# Mutations in a minibinder against a PEP-CTERM protein

The target was a PEP-CTERM protein-sorting domain-containing protein from Planctomycetota.

Target sequence: MKTFRFITACVAVGLIANAAQAGVSVNLGGGWQASFADETLVSVVVDSIGSDYIAIEISKDFTQPPNEAGIFPGIDITFTQVAGDAVTVPNIVILDESVTNLTGTDWTDYHMNLLSDGIAWFDVADSAGFSMLPFAFSSFSDPGNVFGDPNKATALDAVGGVVFNNASFFPGAGNGELVISVDLASGKDGASFVLEQIPTPEPATLALLAMGGLLLRRRRTA

Starting binder sequence: QKRKYTFIQAPKDGFIAMIRVMFGYYGLDDEDKEEAVEDVEGFDDAEYSEFFAEQAAIVEEAMNQ

In silico complex, binder last:
Amino acid sequence: MKTFRFITACVAVGLIANAAQAGVSVNLGGGWQASFADETLVSVVVDSIGSDYIAIEISKDFTQPPNEAGIFPGIDITFTQVAGDAVTVPNIVILDESVTNLTGTDWTDYHMNLLSDGIAWFDVADSAGFSMLPFAFSSFSDPGNVFGDPNKATALDAVGGVVFNNASFFPGAGNGELVISVDLASGKDGASFVLEQIPTPEPATLALLAMGGLLLRRRRTA
Amino acid sequence: QKRKYTFIQAPKDGFIAMIRVMFGYYGLDDEDKEEAVEDVEGFDDAEYSEFFAEQAAIVEEAMNQ
Repeated sequence: MKTFRFITACVAVGLIANAAQAGVSVNLGGGWQASFADETLVSVVVDSIGSDYIAIEISKDFTQPPNEAGIFPGIDITFTQVAGDAVTVPNIVILDESVTNLTGTDWTDYHMNLLSDGIAWFDVADSAGFSMLPFAFSSFSDPGNVFGDPNKATALDAVGGVVFNNASFFPGAGNGELVISVDLASGKDGASFVLEQIPTPEPATLALLAMGGLLLRRRRTA
Repeated sequence: QKRKYTFIQAPKDGFIAMIRVMFGYYGLDDEDKEEAVEDVEGFDDAEYSEFFAEQAAIVEEAMNQ
């Protein structure tokens, strides 16, 4: 007990003191590097590299509870171009994710955001069929109107499900891929963007799912 | 900027799994759950697509307020 608390305190102090500092970096190949704060919580594994893509699998453990406002700390993965434009693949393909809830709180929503200064987007058409189960409702959007193009999203939101505390869910399992495309011509050999992932609770969605159950019953009797 | 939700159709088996989990999570009646599951299981592809679009529209309307 005391030894465990001492070790936890040392890690917590290190994380607090270095919140703005560089974390772990992993060379992926295909001209890309992935960076994240804590390798005990995040894993990025390369499956394959093609002529215009790199395919990866991501694993993440969310371990921190929400703050007083009910907001969870997100997990950020920074992708950085580390080769010239001619040898860097323009597509990063997420085949599967393994996401584990160790936050002490059940989740009813999950959100992915691309923070990129207009150089990276979710390719909506190529990402068709990417599963966000157990969330029944998912949506691509561009909330900042960064691209003005319905095929270029900066957000993927999933609602209408539950990931229990101490359970996992598996984006992309069984079907589809999540495709991030990058405008390397604008990057000048230095493209960089952040994939931010955040669980949240969504009380309005919960009420609507309860009402949806009632609507199912009424429609059957009509 | 404000998010605007336009939901992508979930696979039928995934929607059924969501019904089972959510009815249990919110303590809704088990007979209502089984009736809802039976209805969705009985849809052909066109019926399920129409049903999903109706449910998605309800959730979208509330979330896009």

Every structure and binding outcome described here was computed, not measured.

## R3K and A36Q

With R3K and A36Q, predicted binding weakened sharply. In the starting design, the first incumbent, binder Arg3 formed a salt bridge with target Asp157, hydrogen-bonded to Asn113 and lay against Pro143. Binder Ala36, in helix 2, had no stable contact. The mutant could not be placed reliably. Lysine keeps the charge but offers fewer hydrogen-bonding options, although Gln36 could also have been responsible.

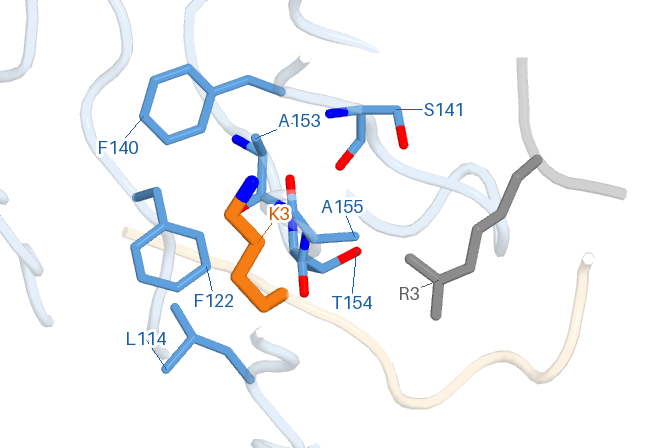
R3K overlaid on the earlier pose near target Phe140 and Ser141, with the old side chain gray, the new one orange and target residues blue. Throughout, dashed lines are the polar contacts of just the one model drawn; the text counts only contacts that most of the models share.

## D39P

The D39P mutant's predicted affinity fell steeply. Binder Asp39 had no steady target contact, yet proline left no dependable pose. Proline lacks a backbone amide hydrogen and may have distorted helix 2.

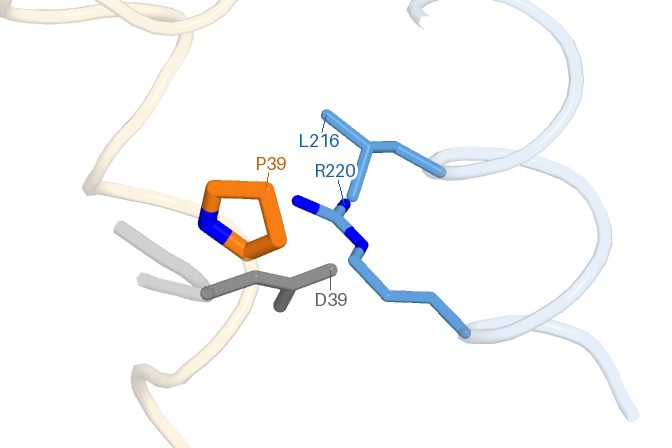
D39P overlaid on the earlier pose near target Leu216 and Arg220.

## G24P and S49T

Predicted binding by the G24P/S49T mutant surpassed that of the incumbent, which it replaced. Neither position, in binder helices 1 and 3 respectively, touched the target consistently before or after. Nearby, binder Met22 and Phe23 gained packing against target Met211, and binder Tyr26 against target Ala207. Proline may have reshaped that part of helix 1, but neither mutation was tested alone.

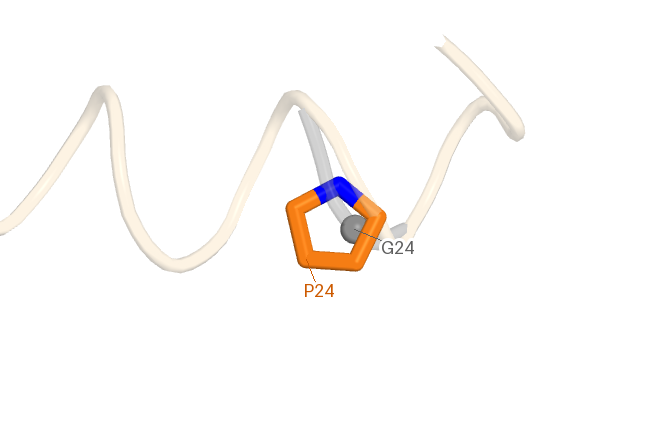
G24P, with no target residue close enough to be drawn.

## F51N

F51N was a large loss for predicted binding. Phe51, in binder helix 3, had rested against target Leu214 and Arg217, and the mutant had no reliable pose. A small polar amide probably could not replace the ring's packing, whether against the target or within the binder.

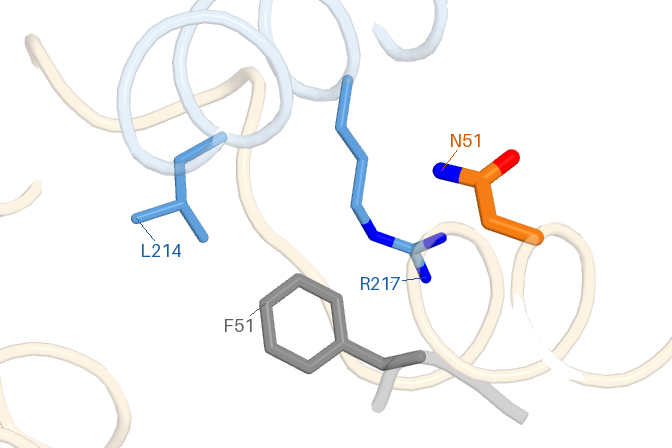
F51N overlaid on the earlier pose near target Leu214 and Arg217.

## T6K and M18F

Grafting T6K and M18F onto the incumbent left its predicted grip about the same, and neither was kept. Binder Lys6 preserved the hydrogen bond that Thr6 had made through the backbone with target Ser139. In helix 1, binder Phe18 retained the methionine's contact with target Ala136 and also reached Gly160. Possibly offsetting this, binder Ala10 lost target Ala136, and binder Asp39 lost a salt bridge to target Arg218.

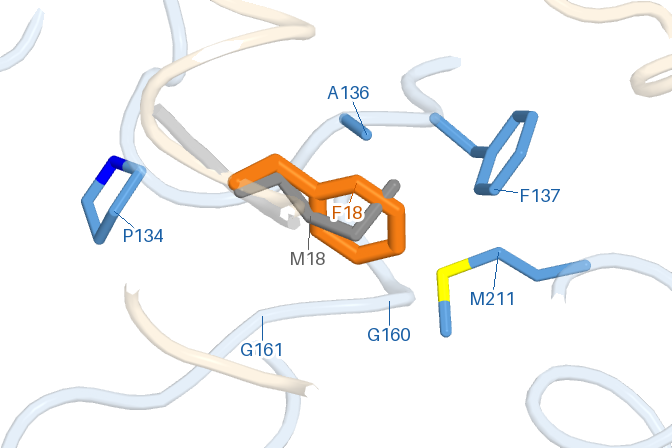
M18F near target Ala136, Phe137 and Gly160.

## F23W and L28D

With F23W and L28D, modelled binding became far weaker. Binder Phe23 had packed against target Met211 and Leu214, and the binder's loop residue Leu28 against Met211. No credible pose remained. Either added bulk or a new charge beside this nonpolar stretch could have been the cause.

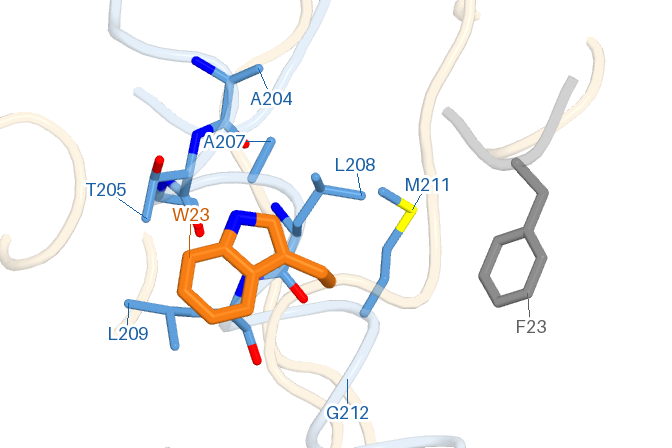
F23W overlaid on the earlier pose near target Leu206, Leu209 and Met211.

## F7I and M18T

The F7I/M18T mutant's computed affinity decreased greatly. Phe7, in the binder's N-terminal loop, had covered target Phe137, Ser138, Ser139 and Val159, while binder Met18 touched target Ala136. The mutant's position was uncertain. Both replacements are smaller and β-branched, so either may have left this surface poorly covered.

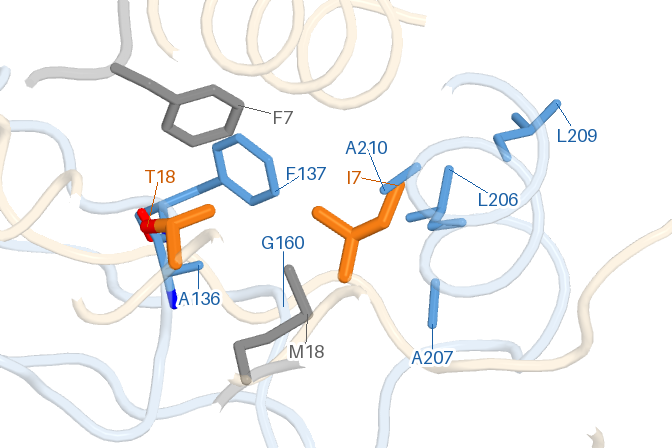
F7I and M18T overlaid on the earlier pose near target Ala136, Phe137 and Gly160.

## K4L

Predicted binding by the K4L mutant trailed far behind the incumbent's. Binder Lys4, in the same loop, had only grazed target Ser139 and Ser141, yet leucine gave no trustworthy pose. Such light contacts did not explain the loss, though a nonpolar side chain may suit this position poorly.

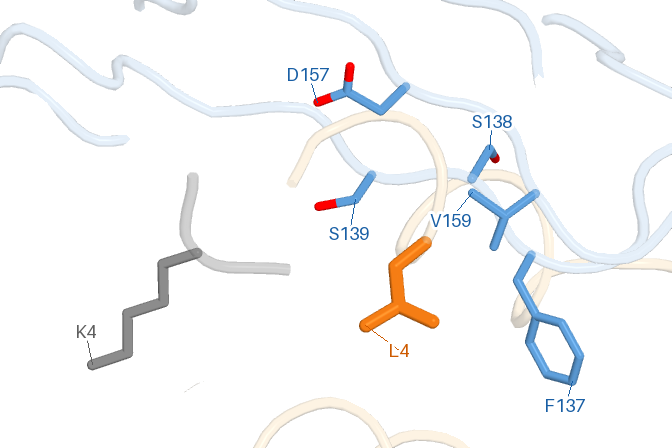
K4L overlaid on the earlier pose near target Ser139, Asp157 and Val159.

## F15D and Q55I

F15D with Q55I was a major loss for predicted binding. Phe15, in binder helix 1, had packed against target Ala136, Phe137 and Leu214. Gln55, in binder helix 3, had met target Phe137 and Gly213. The mutant could not be positioned with confidence. A carboxylate in place of a ring beside Phe137 was a plausible cause, but Ile55 could not be excluded.

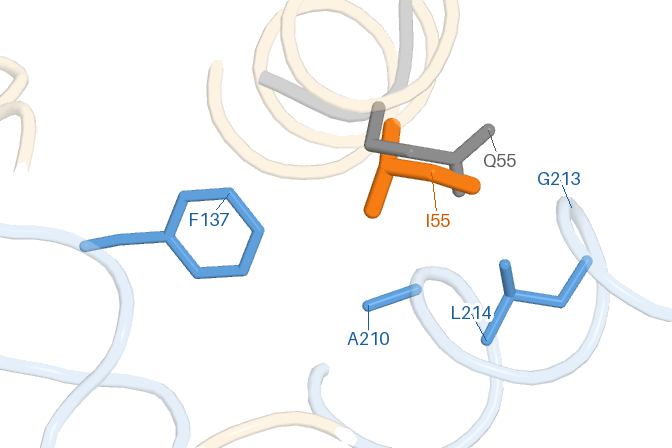
Q55I overlaid on the earlier pose near target Phe137, Gly213 and Leu214.

## K4D

Grafting K4D onto the incumbent improved its predicted grip, and this mutant became the incumbent. Binder Asp4 only brushed target Phe140 and Ser141, but its neighbors rearranged. Binder Thr6 gained a backbone-to-backbone hydrogen bond with target Phe140 and packing against Val124, while binder Tyr5 reached target Ser141. Binder Gln1 lost target Pro143 and Gly144, and binder Arg3 lost its hydrogen bond to target Asn113.

Leucine had also removed the positive charge, so that alone could not account for the gain. Aspartate may instead have favored a loop conformation that paired better with the target strand.

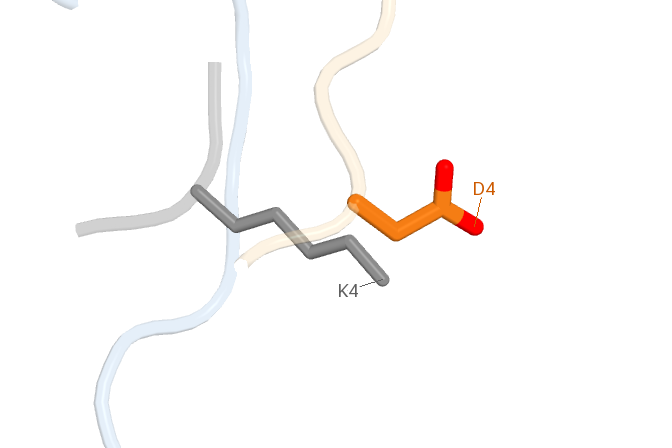
K4D with the old binder overlaid on the new pose and no target residue close enough to be drawn.

## F23M and A36L

With F23M and A36L, predicted binding held steady, and the incumbent stayed. Binder Phe23 no longer had a persistent target contact, and Ala36 had none either. Neither replacement made one, consistent with the neutral result.

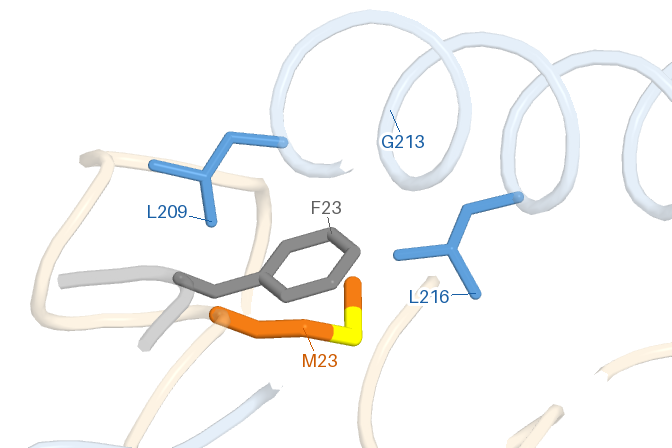
F23M near target Leu209, Gly213 and Leu216.

## I58A

The I58A mutant's predicted affinity was maintained, and the mutation was not kept. Unlike Ile58 in binder helix 3, alanine packed against target Met211. Binder Tyr26 also reached target Thr205, binder Asp39 met target Arg219, and binder Glu54 formed a salt bridge with target Arg218. Extra contacts with the target's C-terminal tail thus brought no evident benefit.

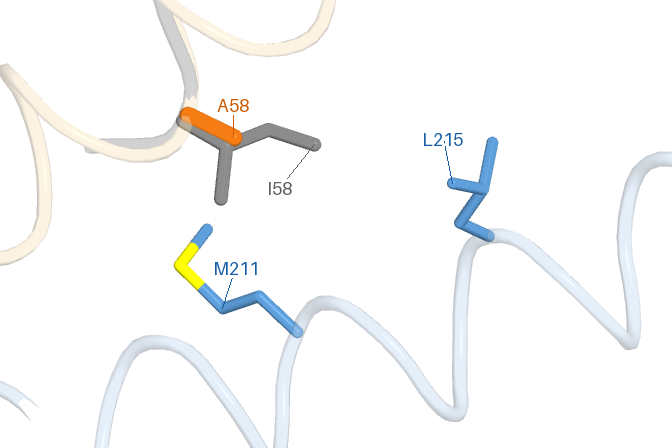
I58A near target Met211 and Leu215.

## T6K and M18F in the Asp4 background

Predicted binding by this T6K/M18F mutant trailed that of the incumbent. Binder Phe18 again touched target Ala136 and Gly160. Position 6, however, gave up target Val124 and the backbone pairing with Phe140, and Lys6 bonded to Ser139 instead. Binder Arg3 regained target Asn113, and both it and Tyr5 packed against target Asp157. Binder Tyr5 lost target Ser139 and Ser141, and binder Ala10 lost target Ala136.

The previously neutral pair apparently undid the loop arrangement gained with K4D, though the two mutations were never separated.

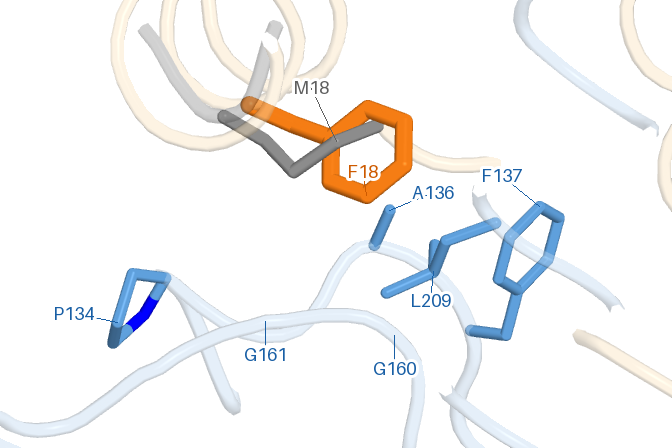
M18F near target Pro134, Ala136 and Gly160.

## F51W and A56K

F51W with A56K was a severe loss for predicted binding. In binder helix 3, Phe51 now lacked steady target contact and Ala56 only skimmed target Phe137. No reliable pose emerged. The contacts explained little, but either larger side chain may have disturbed the helix's packing.

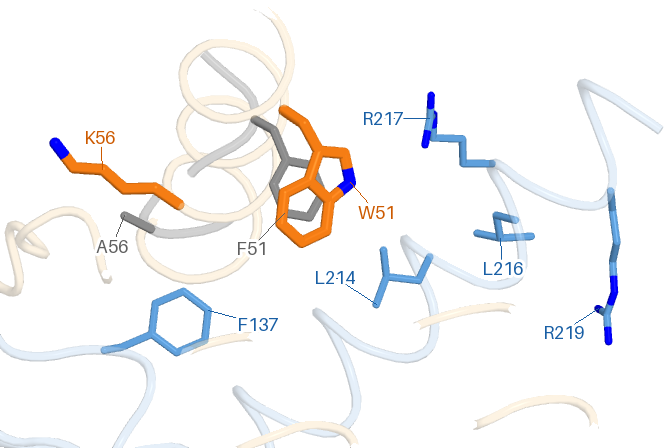
F51W and A56K overlaid on the earlier pose near target Phe137, Leu214 and Arg217.

## F15H and F52Y

Grafting F15H and F52Y onto the incumbent left its predicted grip essentially unchanged, and neither was kept. Binder His15 stayed against target Phe137 but lost the phenylalanine's contact with Ala136. Binder Tyr52, in helix 3, also retained target Phe137 and added a hydrogen bond to the Ala136 backbone. Keeping rings at both positions probably preserved the packing.

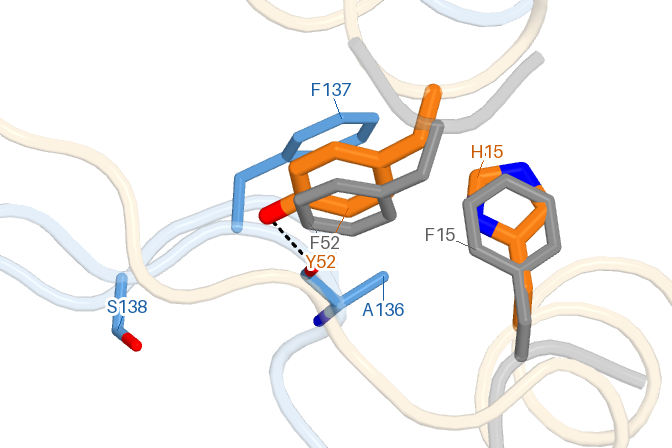
F15H and F52Y near target Ala136, Phe137 and Ser138.

## The final design

The best design carried K4D, G24P and S49T. It had a confidently modelled interface and was predicted to bind far better than the start.

Final binder sequence: QKRDYTFIQAPKDGFIAMIRVMFPYYGLDDEDKEEAVEDVEGFDDAEYTEFFAEQAAIVEEAMNQ

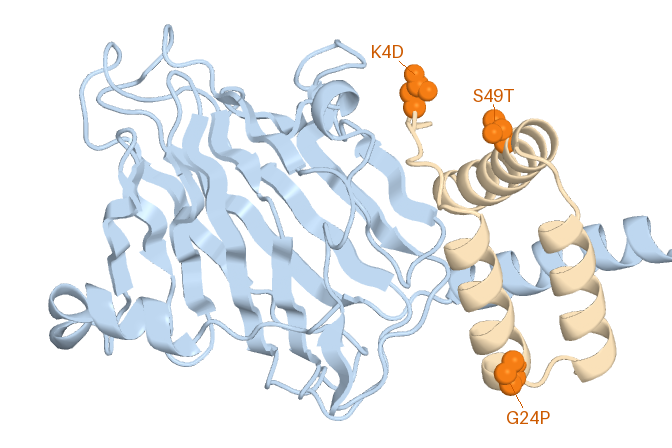
The final complex, with the target pale blue, the binder pale orange and side chains differing from the start as orange spheres.

## What the predictions favor

The predictions favored a binder loop paired with the target strand, through backbone bonds from Ile8 to target Ser138 and from Thr6 to target Phe140. Aspartate was preferred at binder position 4, and threonine at 6 supplied packing against target Val124. Binder Ile8 also provided nonpolar contact with target Phe130 and Phe140.

Target Phe137 was surrounded by binder Phe7, Phe15, Phe52, Gln55 and Val59. Rings at 7, 15 and 52 appeared suitable, with the His15/Tyr52 pair tolerated. Binder helix 1 offered nonpolar side chains: Met18 against target Ala136, and Val21, Met22 and Tyr25 across target Gly160, Gly161, Val162 and Phe164. Binder Tyr25 also hydrogen-bonded to target Asp106.

The predictions argued against leucine at binder position 4, proline at 39 and asparagine at 51. Paired mutations suggested, less certainly, avoiding smaller side chains at 7 and 18, aspartate at 15 and added bulk at 51 and 56. Contacts with the target's C-terminal tail came and went, and the final design made no steady ones.